A surface made mostly of loops poses an awkward chemical problem: nonpolar side chains, charges and exposed backbone lie close together, and a binder must compensate for the water it strips from each polar group. Here that surface belongs to DOPA 4,5-dioxygenase from Saprolegniaceae, and the binder is a nanobody.

Target sequence: MAYREWHFHTYFHAENPEELAKVTALRNALVANLESKDRRFVAVPLHHFVGNKTTEPQVRAKPTHGLNLVPVGPHPIGSFETWAPVEHFAEVYSWFVANRNGLSVFIHPLTREEIRDHTERAAWMGTPLVLDVSSLATQLAEPASQYPFFHLGYASE

Starting nanobody: EVQLVESGGGVVQPGGSLRLSCAASGFTLQKGDMYWYRQAAGIERELIASILPSGMTGYVDSVKGRFTISRDNSENTMYLQMNSLRAEDTGLYYCTAEVTERVDDGVATRKMYWGQGTLVTVSS

The two are predicted to dock like this:
Amino acid sequence: MAYREWHFHTYFHAENPEELAKVTALRNALVANLESKDRRFVAVPLHHFVGNKTTEPQVRAKPTHGLNLVPVGPHPIGSFETWAPVEHFAEVYSWFVANRNGLSVFIHPLTREEIRDHTERAAWMGTPLVLDVSSLATQLAEPASQYPFFHLGYASE
Amino acid sequence: EVQLVESGGGVVQPGGSLRLSCAASGFTLQKGDMYWYRQAAGIERELIASILPSGMTGYVDSVKGRFTISRDNSENTMYLQMNSLRAEDTGLYYCTAEVTERVDDGVATRKMYWGQGTLVTVSS
């Protein structure tokens, strides 16, 4: 299957207190779901991870930091990212439909083709933004699952 | 080999200024997504400023108007000009780069690189 893992990017204007409150509540709800023993779906809220030489990237299921308050990568304003495996895509999508509270959400698959993932393969909930794709790759090395210990998505076997 | 080396940290009184430098080697700085992070004692690293290949910049509200991120492509160096420093600006400042690198057969990999950090102390 070509599309087994997805990102949902939620955008906000960091200088707008109302938007900051909305996005903070939204991310907290995703964190609470992930940390619940009775979680309804698997989705991992993240912010731009900048690993260090000793960080264990494969064990980033626990959220540790809130929001990107400045542009990062292709994202031109404040944002946070949510990783979702295909097995839970419909539930995660429906959850964002119900809970995004007017914030724009950008949805793309995770493949080796970053530019295509962020352009022709992507979708928006709400008002689209112009992304900066200038730093994205045409083709990446084959990635493993972003969260292989869940045994979902690319790691379902 | 990609390396990032920060310099320019030191001790300064509140209201003072410092300019941090981040010298890059092993890649063209203009082609990377470049960032400054800071880390106060007992707190996670905080992304505070960015400069992207397009030249777009961004700042967190706590530093906006006081800090300016810039780069000199001829020197392959990024800077952070810090003005009107406050006690809460004290911390270890890291430069970082997210770079797309080519590997065999024309395929690219994205990698994140960190400097060692430079200490800024704003003493009252």

All structures and binding effects here are computed, and none is measured. Residues are numbered sequentially along each chain, without an antibody numbering scheme. Each mutant is made from and compared with the incumbent, the best design so far, which is initially the starting nanobody.

## Mutant 1

What does S50V, in the binder's CDR2, do?

Prediction: It is expected to reduce affinity sharply. Ser50 hydrogen-bonds to the backbone of target Pro71, whereas the valine mutant cannot be placed reliably on the target. Valine lacks the hydroxyl and adds bulk, and either difference could matter.

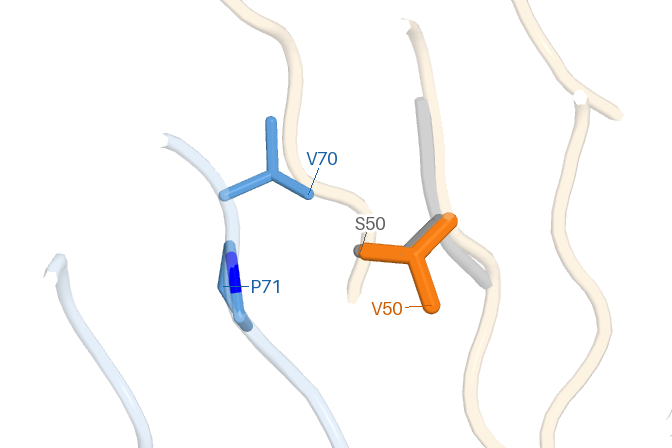
S50V laid onto the incumbent's pose near Val70 and Pro71, with the old side chain gray, the new one orange and target residues blue. These views use one predicted model apiece and draw its polar contacts as dashes; the text goes by what most predictions agree on, which may be fewer bonds.

## Mutant 2

How does leucine fare at the same position, in S50L?

Prediction: The mutant ranks far lower. Leucine cannot reproduce the serine's bond to target Pro71, and no dependable binding geometry emerges. A longer hydrocarbon apparently offers no compensation.

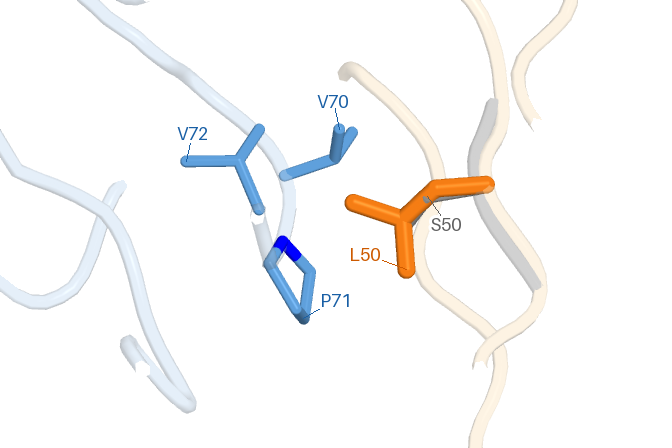
S50L overlaid on the incumbent's pose, beside target Val70, Pro71 and Val72.

## Mutant 3

What follows from G58W+Y59V in CDR2?

Prediction: The pair scores far below the incumbent. Binder Gly58 only grazes target Val70 and Pro71, as Tyr59 does Leu69 and Val70, yet the mutant's placement is uncertain. Tryptophan may crowd the interface, or losing tyrosine may unsettle the nanobody; the effects cannot be separated.

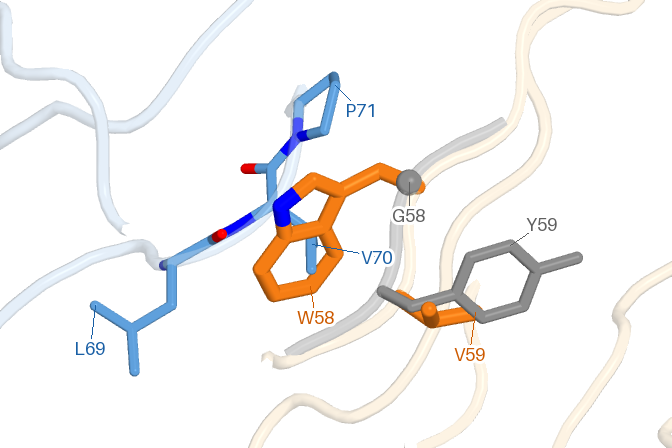
G58W+Y59V overlaid on the incumbent's pose, near target Leu69, Val70 and Pro71.

## Mutant 4

How does Y35T, in CDR1, affect binding?

Prediction: A large loss of affinity is expected. Binder Tyr35 rests against target Val72 and hydrogen-bonds to the Gly73 backbone. Threonine yields no trustworthy complex, probably because it is too short to do either job despite its hydroxyl.

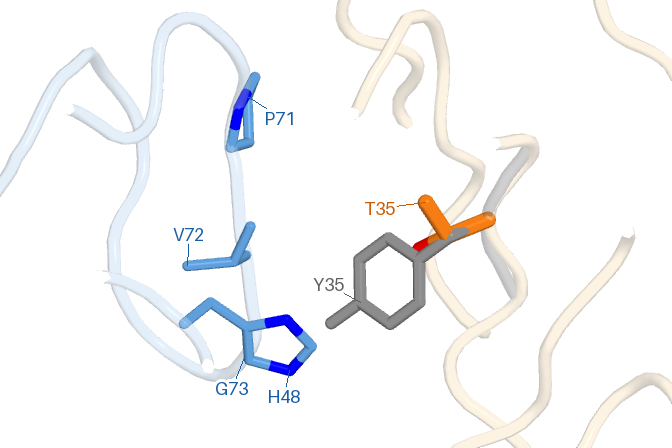
Y35T overlaid on the incumbent's pose, with target His48, Pro71, Val72 and Gly73.

## Mutant 5

What happens with Y35F, which keeps the ring?

Prediction: It ranks lower than the incumbent. Phenylalanine lacks only the hydroxyl that bonds to target Gly73, yet the binding arrangement becomes doubtful. This suggests that the ring alone is insufficient.

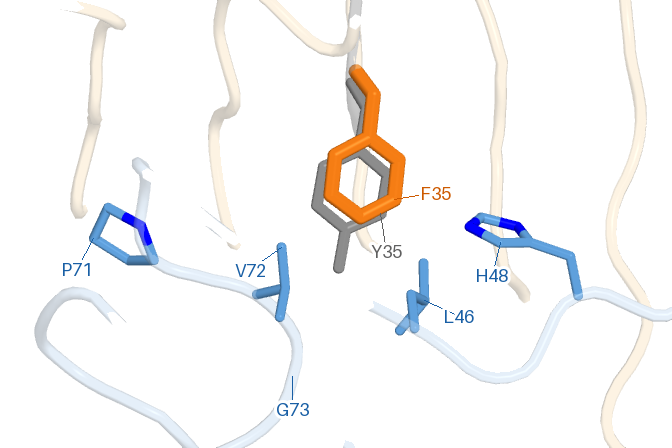
Y35F among target Leu46, His48, Pro71, Val72 and Gly73.

## Mutant 6

What is the effect of E98Q, in CDR3?

Prediction: It is expected to enhance affinity greatly, and the mutant becomes the incumbent. Glutamate and glutamine both hydrogen-bond to target His48, while binder Thr100 loses its bond to the target's Ser135 backbone and its packing with Ala137. These contacts do not explain the gain. Possibly a neutral amide costs less to remove from water than a carboxylate.

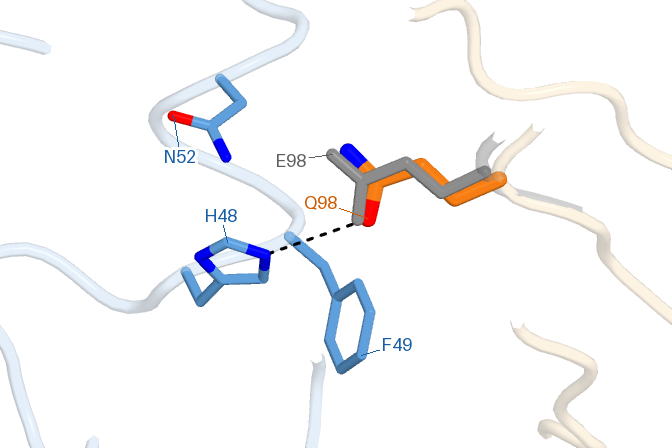
E98Q near target His48, Phe49 and Asn52.

## Mutant 7

Where does T57M, in CDR2, rank?

Prediction: It ranks higher and is carried forward alongside E98Q. Either side chain merely brushes target Pro71. Elsewhere, binder Thr100 regains its hydrogen bond to the backbone of target Ser135, so the benefit may be indirect.

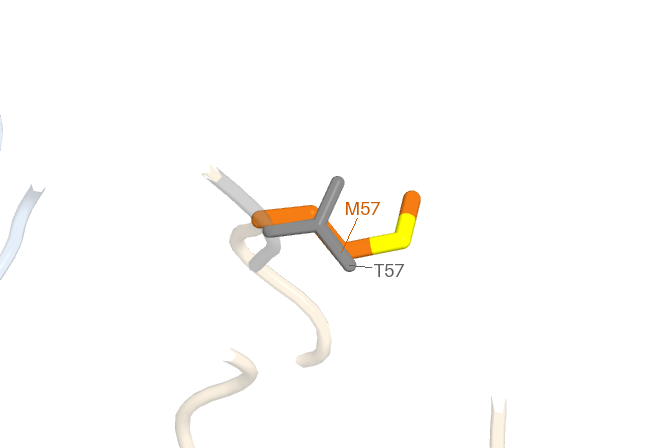
T57M, with no target residue close enough to be drawn.

## Mutant 8

How does the interface respond to Y35R?

Prediction: This mutant scores far below the incumbent. In the incumbent, Tyr35 lies against target His47 and Val72 and hydrogen-bonds to His47 and the Gly73 backbone. Arginine retains only the Val72 contact. Binder Asp33 switches its bond from target Ser135 to the Gly73 backbone, and binder Tyr37 meets target Val50. A flexible cation seems a poor replacement for a rigid ring tipped with a hydroxyl.

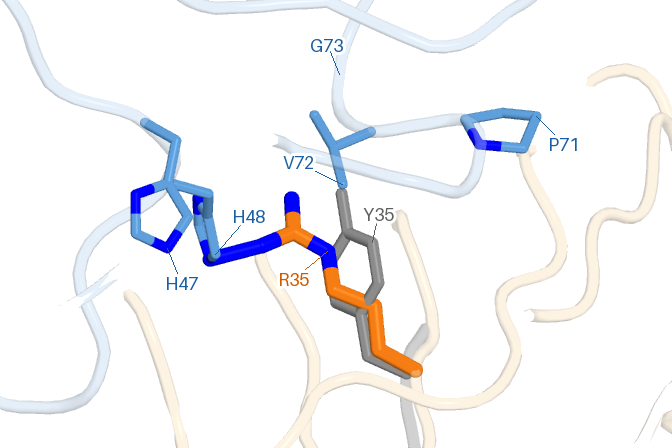
Y35R with target His47, His48, Pro71, Val72 and Gly73.

## Mutant 9

What does R110M, in CDR3, do to affinity?

Prediction: Modelled affinity falls steeply. Binder Arg110 forms a salt bridge with target Glu114 and a hydrogen bond to the Ser135 backbone. Methionine is long but supplies neither charge nor donor, which plausibly explains why no convincing complex results.

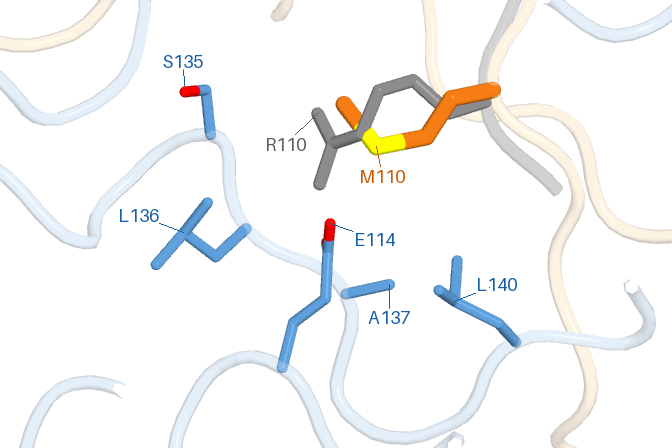
R110M near target Glu114, Ser135 and Leu140.

## Mutant 10

How does L52Q+A108L, spanning CDR2 and CDR3, compare?

Prediction: It ranks lower. Binder Leu52 covers target Pro71 and Val72, and glutamine trades that packing for a bond to the Gly73 backbone. Binder Leu108 preserves alanine's backbone bonds with target Gln139 and Ala141 and adds contact with Ala137. Binder Pro53 also gains contact with target Ser134, while binder Thr100 loses its Ser135 bond. The lost nonpolar packing may outweigh the additions, but neither substitution is tested alone.

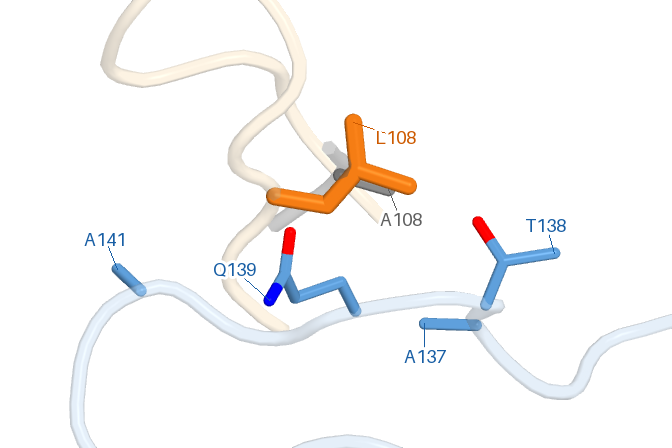
A108L beside target Ala137, Thr138, Qln139 and Ala141.

## Mutant 11

What comes of G58D on its own?

Prediction: It is expected to reduce affinity greatly. Glycine makes only glancing contact with target Val70 and Pro71, and aspartate leaves the docking unresolved. The position may lack room for a side chain or require glycine's backbone freedom.

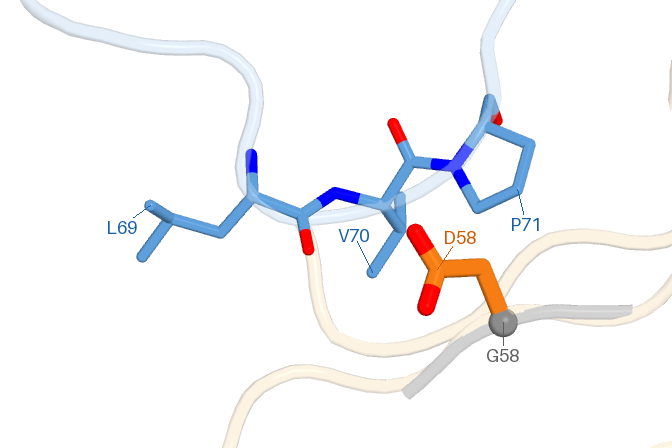
G58D overlaid on the incumbent's pose, near target Leu69, Val70 and Pro71.

## Mutant 12

What if R110E reverses a CDR3 charge?

Prediction: The mutant ranks far lower. Arginine's links to target Glu114 and Ser135 give way to an uncertain complex. Glutamate would face another carboxylate, so repulsion probably compounds the missing salt bridge.

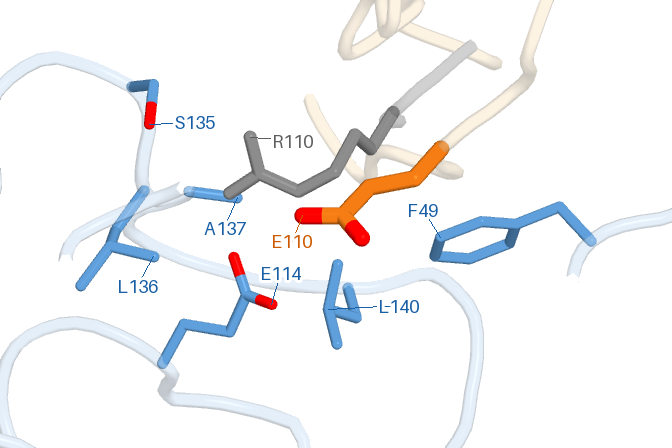
R110E with target Phe49, Glu114, Ser135 and Leu140.

## Mutant 13

How does the polar substitution S50N fare?

Prediction: It scores far below the incumbent. Asparagine can form hydrogen bonds, but no reliable structure shows it replacing serine's bond to target Pro71. Together with valine and leucine, it suggests a space suited to a very small polar group.

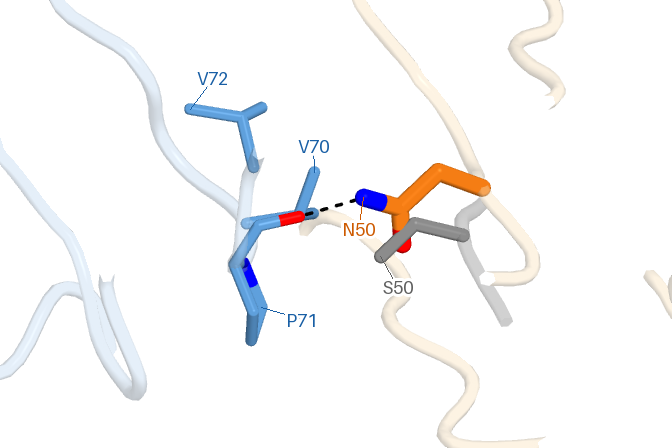
S50N next to target Val70, Pro71 and Val72.

## Mutant 14

Where does R110Y place?

Prediction: It ranks far lower than the incumbent. Tyrosine hydrogen-bonds to target Glu114 and the backbones of Ser135 and Ala137, and lies against Glu114 and Leu140. Arginine's salt bridge is gone, however. Since methionine and glutamate also lack it, positive charge appears to matter more here than added contacts.

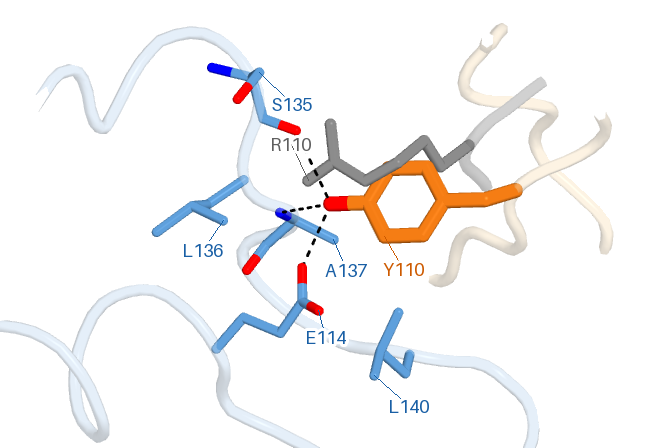
R110Y among target Glu114, Ser135, Ala137 and Leu140.

## Mutant 15

What results from M56L+T100R, in CDR2 and CDR3?

Prediction: The pair is expected to enhance affinity, and both substitutions join the incumbent. Binder Leu56 sits against target Pro71 and Pro76, as methionine does. Binder Arg100 keeps threonine's bond to the target's Ser135 backbone, adds a salt bridge with Glu114 and stretches along Ser135, Leu136 and Ala137. Binder Arg110 gives up its Ser135 bond and gains contact with target Leu140. The new ion pair is a plausible contributor, although neither substitution can be credited separately.

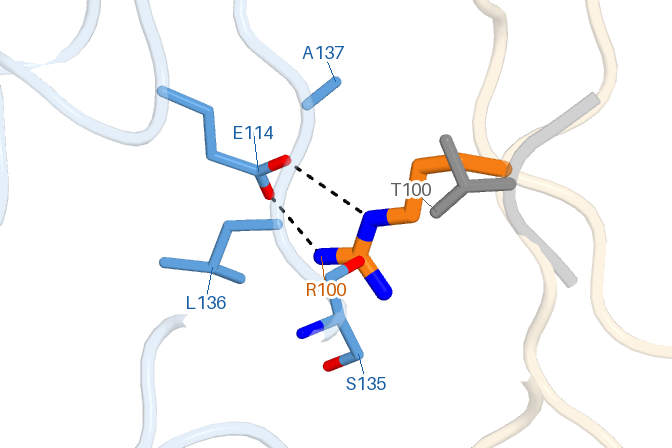
T100R with target Glu114, Ser135, Leu136 and Ala137.

## Mutant 16

How does L52Y+G58I, in CDR2, perform?

Prediction: It scores far below the incumbent. Binder Leu52 fits against target Pro71 and Val72, with Gly58 skimming Val70 and Pro71; enlarging both leaves no credible bound arrangement. Crowding would fit the other Gly58 mutants, but either substitution could be responsible.

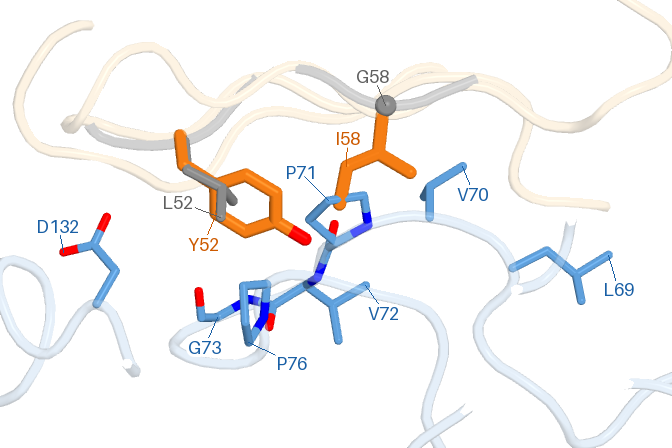
L52Y+G58I overlaid on the incumbent's pose, near target Val70, Pro71, Val72 and Asp132.

## What this target wants

The best design overall is mutant 15, which carries M56L+T57M+E98Q+T100R. It ranks far higher than the start, and its interface is predicted with confidence.

Final sequence: EVQLVESGGGVVQPGGSLRLSCAASGFTLQKGDMYWYRQAAGIERELIASILPSGLMGYVDSVKGRFTISRDNSENTMYLQMNSLRAEDTGLYYCTAQVRERVDDGVATRKMYWGQGTLVTVSS

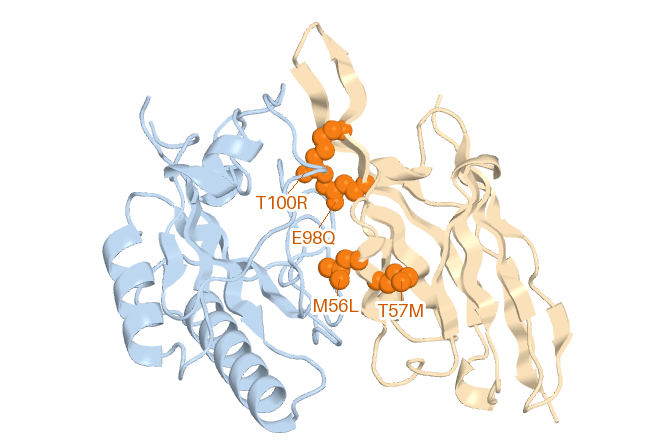
The final complex, with the target pale blue, the binder pale orange and side chains that differ from the start as orange spheres.

Along the target loop from Leu69 to Pro76, the predictions favor nonpolar packing combined with hydrogen bonds to backbone. On the binder, that means tyrosine's ring and hydroxyl at 35, a small serine at 50, and aliphatic side chains at 47, 52, 56 and 60, with glycine retained at 58.

At target Glu114, they favor positive charge, supplied by binder Arg110 and accompanied by Arg100 in the best design. Binder Ala108 pairs its backbone with target Gln139 and Ala141, while binder Asp33, Ser54 and Thr109 hydrogen-bond to target Ser135, Asp132 and Glu142, respectively. Glutamine at binder position 98 and methionine at 57 are also preferred, although neither is a prominent contact in the final complex.

The predictions argue against enlarging binder Ser50 or Gly58, removing either the ring or the hydroxyl of Tyr35, and replacing Arg110 with a neutral or acidic residue, even one that touches more of the target.